# A nanobody against an archease domain

The target was an archease domain-containing protein from Actinomycetes.

Target sequence: MMTAADPTSGRDRAERGHRALPHTADLRIEAWAPTREGCLAEAVAATVEAFADPAGARPSREHLVELGGAGAEDRLVALLDEVVYRLDSAGEVPVATEVTWLPEGLRVRLAMADAASLAVTGAVPKAVTWHRLEFGGGPSGWRCAVTLDV

Starting nanobody, numbered sequentially rather than by an antibody scheme: QVQLVESGGGSVQAGGSLRLSCAASGSTLSKYFMAWFRQAPGKGREGVAVIFTSGFYFDAVKGRFTISQDNAKNTLYLQMNSLKPEDTAMYYCAASNATSLDLGDLDPDDFDYWGQGTQVTVSS

The predicted pose of the binder on its target:
Amino acid sequence: MMTAADPTSGRDRAERGHRALPHTADLRIEAWAPTREGCLAEAVAATVEAFADPAGARPSREHLVELGGAGAEDRLVALLDEVVYRLDSAGEVPVATEVTWLPEGLRVRLAMADAASLAVTGAVPKAVTWHRLEFGGGPSGWRCAVTLDV
Amino acid sequence: QVQLVESGGGSVQAGGSLRLSCAASGSTLSKYFMAWFRQAPGKGREGVAVIFTSGFYFDAVKGRFTISQDNAKNTLYLQMNSLKPEDTAMYYCAASNATSLDLGDLDPDDFDYWGQGTQVTVSS
């Protein structure tokens, strides 16, 4: 049974409805190195360089962080989430990174600069996504690709 | 929990070089912030260099000293070049349990483990 009066009676008036519009600012970064630890450090650099120029930056603080993760992709996400978290919570970004691979996760040294001291060159990342996440290695080296929500 | 033993000090003429070593046991150096301090006669301990991803040196020694770490040997180093009489001091290796370290001011009270020190004497 159809009540033609309510949802369809006013063809010249706005009908009720909703939809999502595709308005996602995504950025994809790629990083590579001979080692998995080096590749992770390059991914951090790529994340920062997506929106800021760190050239000549002097760090003012260093963090020693232990991160979990069962596999390589989990650890990559955890590391980049940490970068985004510190940008959001403290306004700081790593300008140098050292990664140690442990049986249970990562130990990471992040040398931090004040984000406000850097020239802005792009959209600030808001989140790390799992969309089309890649991280793998072989005899010729390691590579990752990460989609950031900006 | 980590034990630190410095070596490599001695007497040298101005312009000379020395390499200090800090051997660690009981734990691995990579778990800590590692630094060199020094104490000249009649003065307090002052930071010389701290090891982190790119090394950090205080102004008095910048360009002359290099800090490095060999994780396989569990050893921290200080290469000291172009030594001056004002570099004469007891040099200490130190480790911190902290998870964050501000690089503008290296406070001895932030460091939990210390070696016995090694004397460096620079004559003119």

All structures and effects on binding described here came from computation, not from experiment.

## CDR1 and the neighboring loops

The first mutant carried F33W in CDR1, where the binder's F33 packed against target E62, H63 and L64. The mutation was computed to be strongly unfavorable, and the starting design remained the template. Tryptophan touched the same residues, so the contacts did not explain the loss; its larger ring may have fitted the space less well.

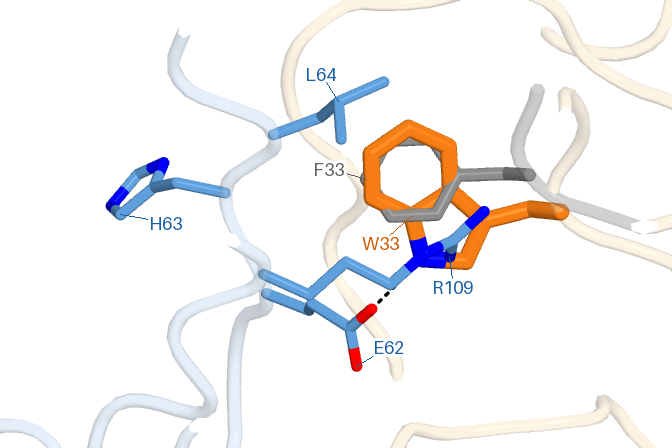
F33W near target E62, H63, L64 and R109, with the old side chain gray, the new one orange and target residues blue. Throughout, dashed lines are the polar contacts of just the one model drawn; the text counts only contacts that most of the models share.

K31Y changed a CDR1 lysine that only grazed target L64, R107 and R109. It was computed to be unfavorable and was dropped. The tyrosine did pack against R107, as aromatic rings often do with arginine, but an added contact need not improve an interface.

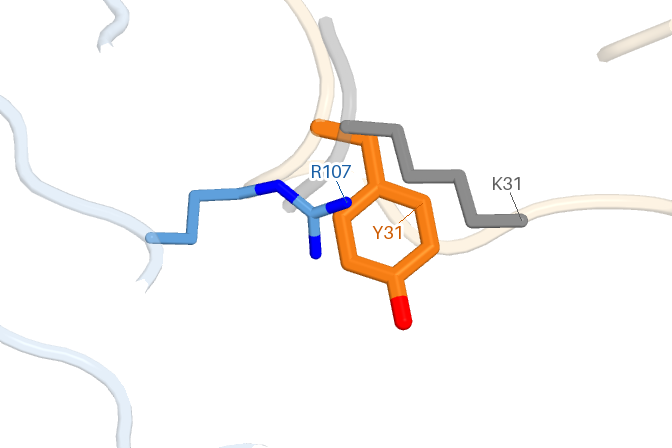
K31Y beside target R107.

L101H and G104T came together in CDR3. The binder's L101 hydrogen-bonded to target E62, backbone to backbone, while G104 brushed target S60. The computed effect was highly unfavorable, and neither was kept. H101 retained the bond, T104 packed on S60, and binder F52 gained contacts with target A96, R109 and L110. Losing glycine's flexibility or leucine's hydrophobicity might have outweighed these gains.

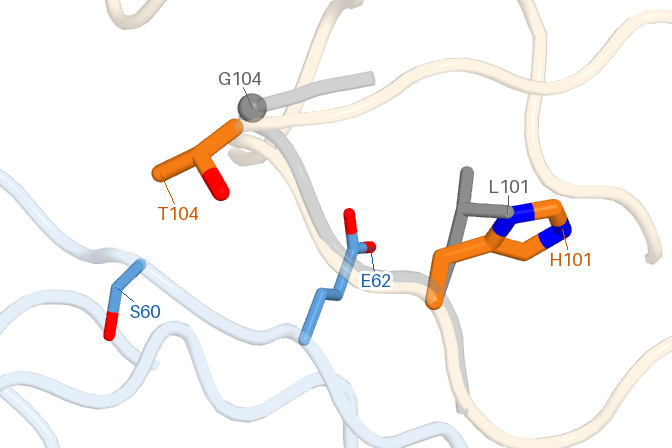
L101H and G104T with target S60 and E62.

The next mutant combined Y32E in CDR1 with F52K in CDR2. Y32 had bonded to target R109 through its backbone, and F52 had packed on target E62 and A111. This pair was computed to be very unfavorable and was discarded. No reliable binding arrangement emerged. Although the new charges looked complementary to R109 and E62, they probably could not replace two aromatic rings.

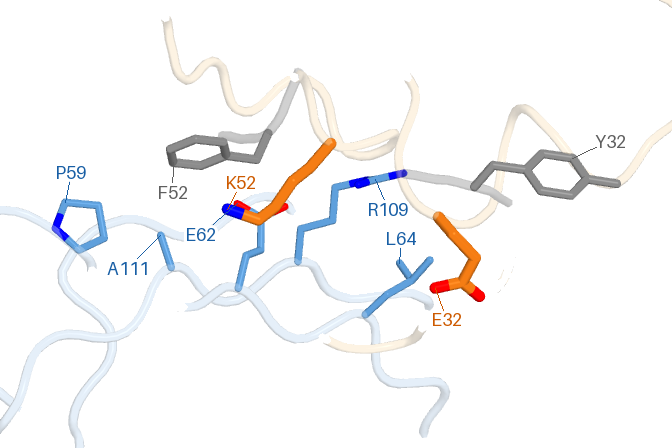
Y32E and F52K laid onto the template's pose, near target P59, E62, L64, R109 and A111.

## CDR2 and CDR3 on the target's strands

T53I in CDR2 was paired with D102N in CDR3. T53 made a backbone hydrogen bond to target E62 and packed on A96, E98 and R109; binder D102 formed a salt bridge with target R61. Together the mutations were computed to be favorable, and this mutant became the template. I53 kept the bond and extended its packing to target E62, T97 and A111, whereas N102 only skimmed S60 and R61. Isoleucine plausibly covered the alanines and the hydrocarbon stems of the charged residues better, though its effect was not isolated.

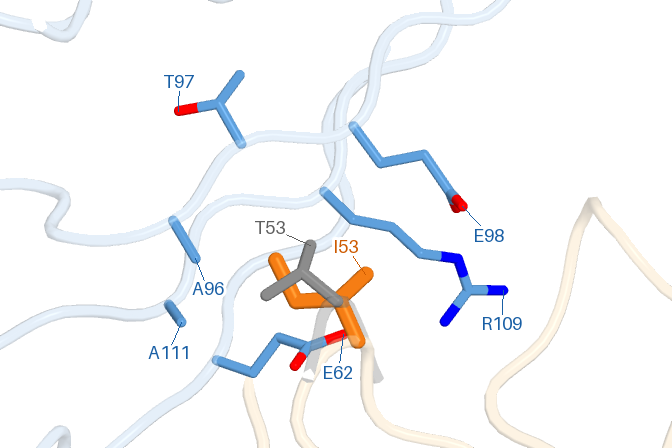
T53I among target E62, A96, T97, E98, R109 and A111.

I53L and L103V followed. The binder's I53 lay on the patch just described, and L103 in CDR3 packed along target P59 to E62, with a backbone bond to S60. The pair was computed to be roughly neutral, so the template stood. Both backbone bonds survived, but L53 no longer packed on E62 or A111, nor V103 on P59 or E62. These aliphatic substitutions appeared tolerable, at least in combination.

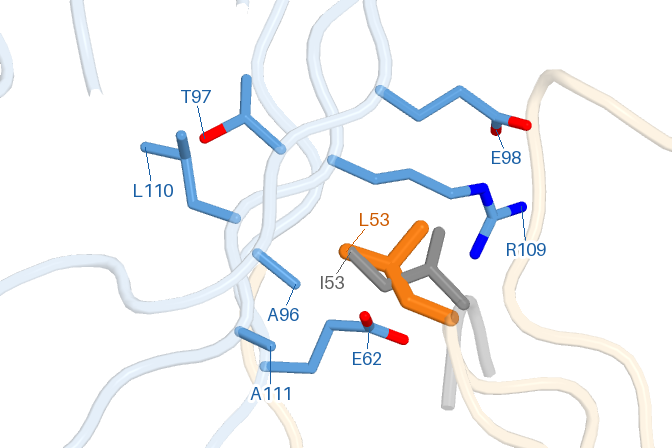
I53L with target E62, A96 to E98 and R109 to A111.

L103I altered that same binder leucine, lying along target P59 to E62, on its own. The change was computed to be favorable and entered the template. I103 kept the S60 bond and the packing on P59, S60 and R61, without adding a partner. Its β-branched shape may have suited the strand-like backbone pairing while, unlike valine, still reaching P59.

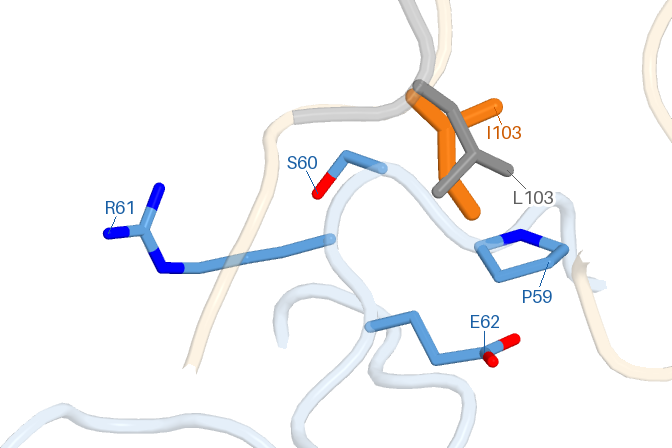
L103I alongside target P59, S60, R61 and E62.

F33L and I53F exchanged aromatic and aliphatic character between two binder sites. F33 rested on target E62 to L64; I53 bonded to E62 and here packed on A96, T97 and R109 to A111. The exchange was computed to be severely unfavorable and was not retained. The mutant could not be placed on the target with confidence, so there were no contacts to show which mutation was responsible.

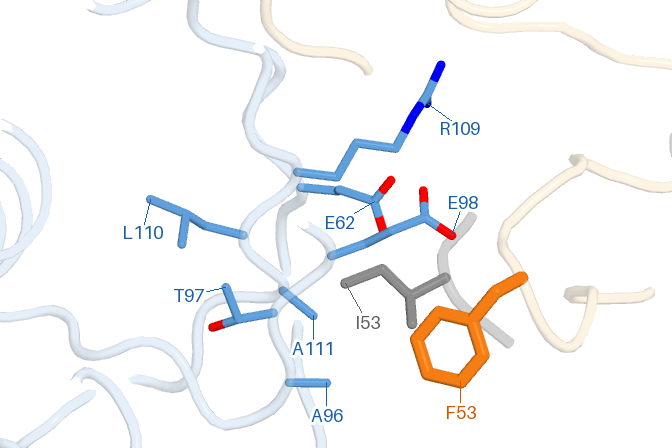
I53F laid onto the template's pose, near target E62, A96 to E98 and R109 to A111.

## Around target R109 and R61

Y32D replaced the CDR1 tyrosine whose backbone bonded to target R109. Computed to be unfavorable, it was left behind. D32 still made that bond, but binder S30 lost its own backbone bond to R109. The ring may therefore have helped position the loop, something a small acidic side chain could not do.

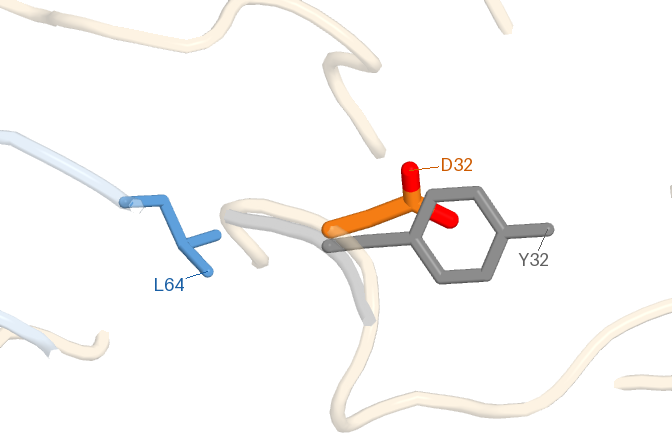
Y32D near target L64.

I51M in CDR2 came with N102D, a return to the original CDR3 residue. I51 had only light contact with target E62 and R109, and N102 was by now hydrogen-bonded to target R61. The combination was computed to be favorable, and both mutations were carried forward. D102 restored the salt bridge, M51 merely grazed R109, and binder K31 now packed on target R107. The charge pair was the likeliest contributor, although methionine could have helped indirectly.

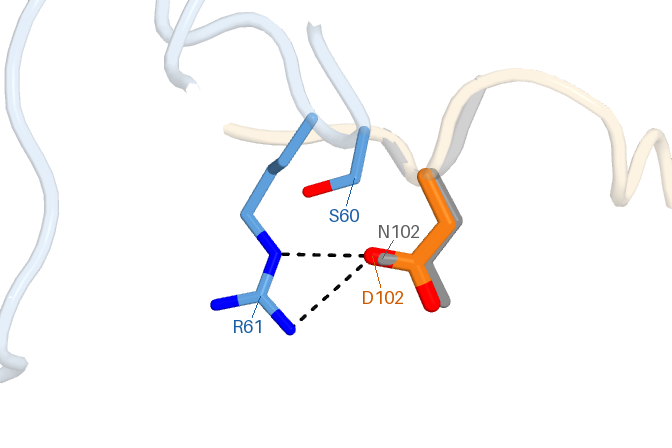
N102D with target S60 and R61.

## The A96 patch and the R61 to L64 strand

I53Y changed the binder isoleucine that bonded to target E62 and packed on E62, A96 to E98, R109 and L110. This mutation was computed to be strongly unfavorable, leaving the template unchanged. Y53 touched target P59, A96 and A111 and lost the E62 bond. In CDR3, S100 lost its packing on target R61, and I103 its packing on P59 and R61. The long, hydroxyl-tipped ring seemed to disturb the fit well beyond its own site.

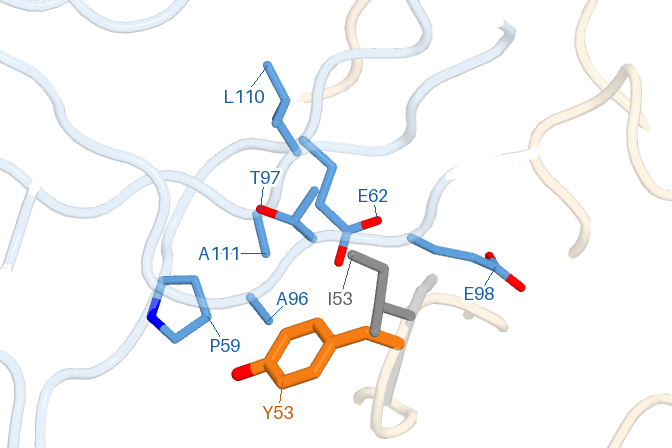
I53Y near target P59, E62, A96 to E98, L110 and A111.

I53F was next combined with L101F, changing the same isoleucine on the A96 patch and the CDR3 leucine whose backbone paired with target E62. The computed result was unfavorable, and the mutant was set aside. Both E62 bonds persisted, F53 added target A111, and binder F33 reached R109. However, the binder's S30 lost its bond to R109 and S100 its packing on R61, suggesting that the added bulk was accommodated at the neighbors' expense.

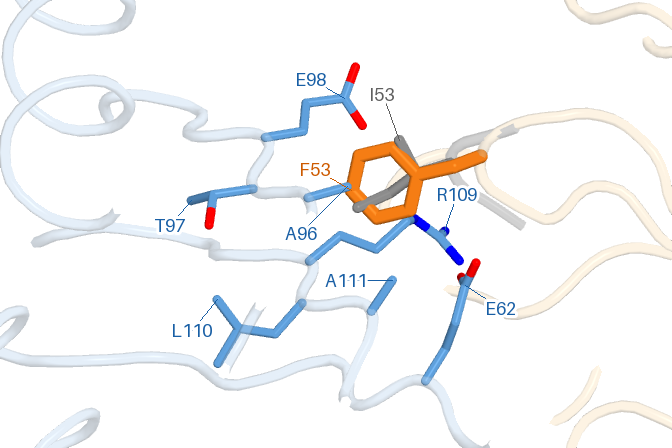
I53F against target E62, A96 to E98 and R109 to A111.

Y32D returned alongside S100K. Besides the backbone bond from binder Y32 to target R109, this involved the CDR3 serine that packed on target R61 and hydrogen-bonded to H63. The two were computed to be highly unfavorable and were rejected. Neither new residue held a consistent target contact, binder I53 lost L110, and the D102 salt bridge disappeared. Y32D alone had cost less on an earlier template, so a long, positive side chain near R61 probably added to the damage.

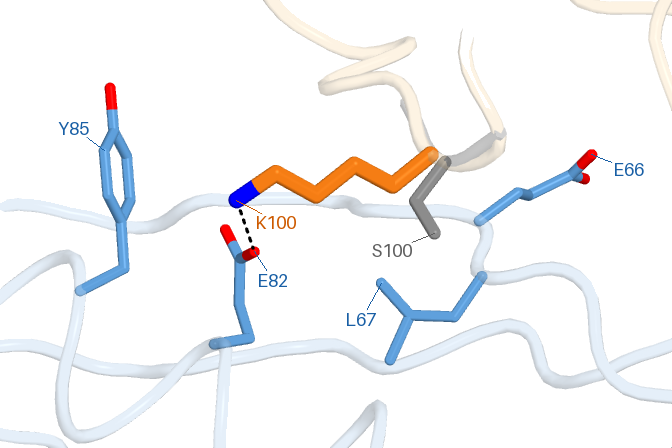
S100K with the template laid onto the mutant's pose, near target E66, L67, E82 and Y85.

I53V and L101I were conservative changes to the binder's isoleucine on the A96 patch and its leucine paired with target E62. They were computed to be unfavorable, and the template was retained. Both backbone bonds held, but V53 packed only on target A96 and R109. Valine was probably too short to cover the patch, though L101I may also have contributed.

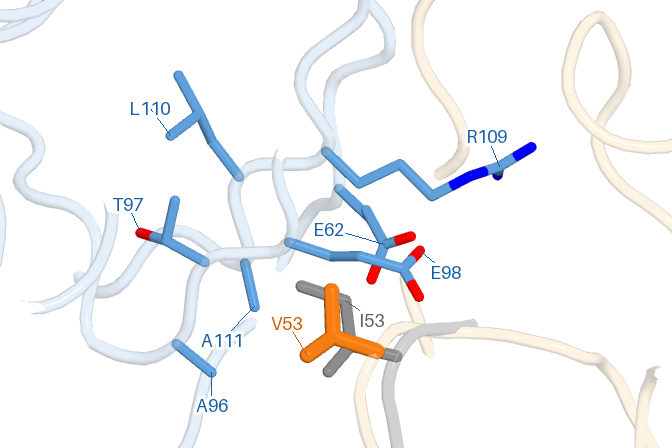
I53V with target E62, A96 to E98 and R109 to A111.

F33L and F52V removed two binder rings, the first packed on target E62 to L64 and the second on E62. The effect was computed to be very unfavorable, and neither mutation went forward. L33 retained only L64, while V52 still touched E62. Binder I53 also lost its packing on E62, and S100 on R61. The smaller side chains likely left this target strand poorly covered.

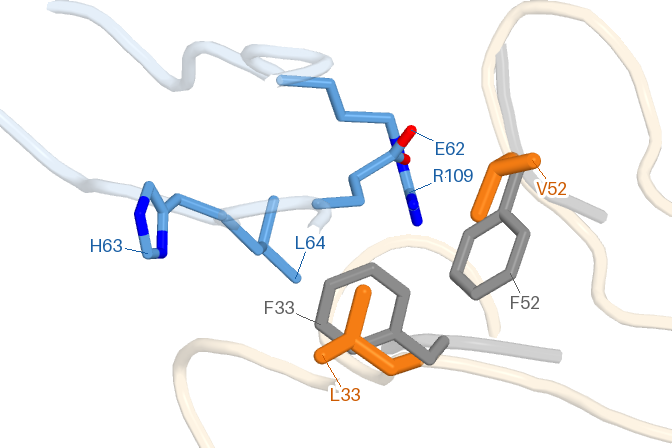
F33L and F52V near target E62, H63, L64 and R109.

F33I and I53V shrank the binder residues resting on target E62 to L64 and on the A96 patch, respectively. This mutant was computed to be strongly unfavorable and was not adopted. I33 barely reached target L64 and R109, and V53 packed only on A96, E98 and R109. Binder K31 and S100 lost their packing on R107 and R61. The penalty exceeded that of I53V with L101I, suggesting that the flat ring at position 33 mattered.

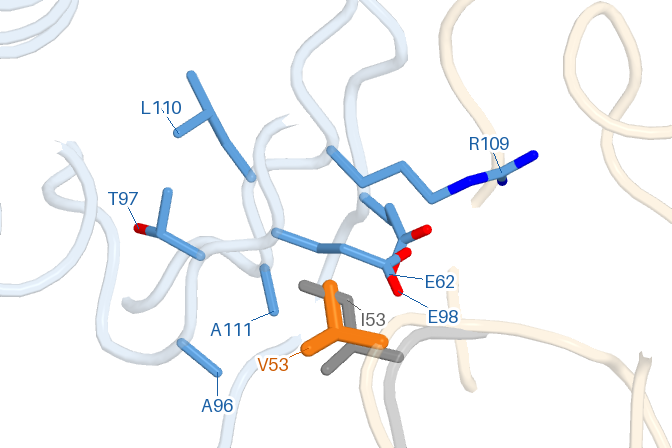
I53V beside target E62, A96 to E98 and R109 to A111.

## The whole interface

The best design carried I51M, T53I and L103I. It was computed to be far more favorable than the start, with a confidently predicted interface.

Final sequence: QVQLVESGGGSVQAGGSLRLSCAASGSTLSKYFMAWFRQAPGKGREGVAVMFISGFYFDAVKGRFTISQDNAKNTLYLQMNSLKPEDTAMYYCAASNATSLDIGDLDPDDFDYWGQGTQVTVSS

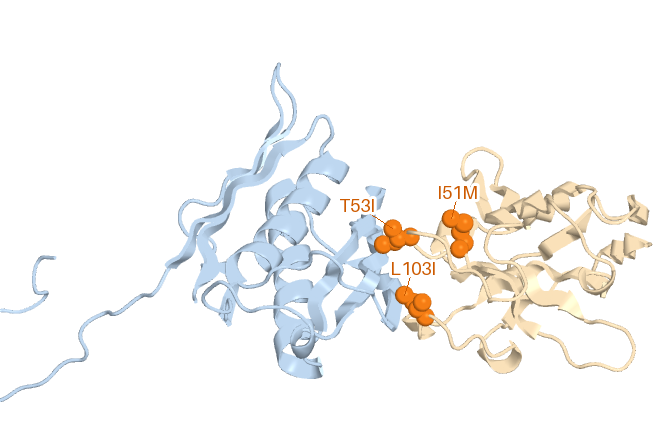
The final complex, with the target pale blue, the binder pale orange and side chains that differ from the start as orange spheres.

The predictions favored a CDR3 that paired with the target's backbone, through binder T99, L101 and I103 to target L64, E62 and S60. Along this stretch they favored a small, polar S100 beside target H63, an acidic D102 opposite R61, and isoleucine at 103 reaching P59. Mutants that changed binder L101 or G104 fared worse, although neither position was varied alone.

For packing, the predictions favored phenylalanine at binder position 33 over target E62 to L64, with F52 kept against E62. Position 53 suited a medium-sized aliphatic residue, isoleucine or perhaps leucine, on the target's A96 patch. The binder's S30, K31 and Y32 were best left in place against target R107 and R109, while the role of M51 remained uncertain.

The changes to avoid, by these predictions, were larger or smaller residues at binder position 33, rings or valine at 53, tyrosine at 31, and charges at 32, 52 or 100, bearing in mind that several were tested only in pairs. Despite its many charged residues, this target surface appeared chiefly to reward backbone pairing and side chains of well-matched size.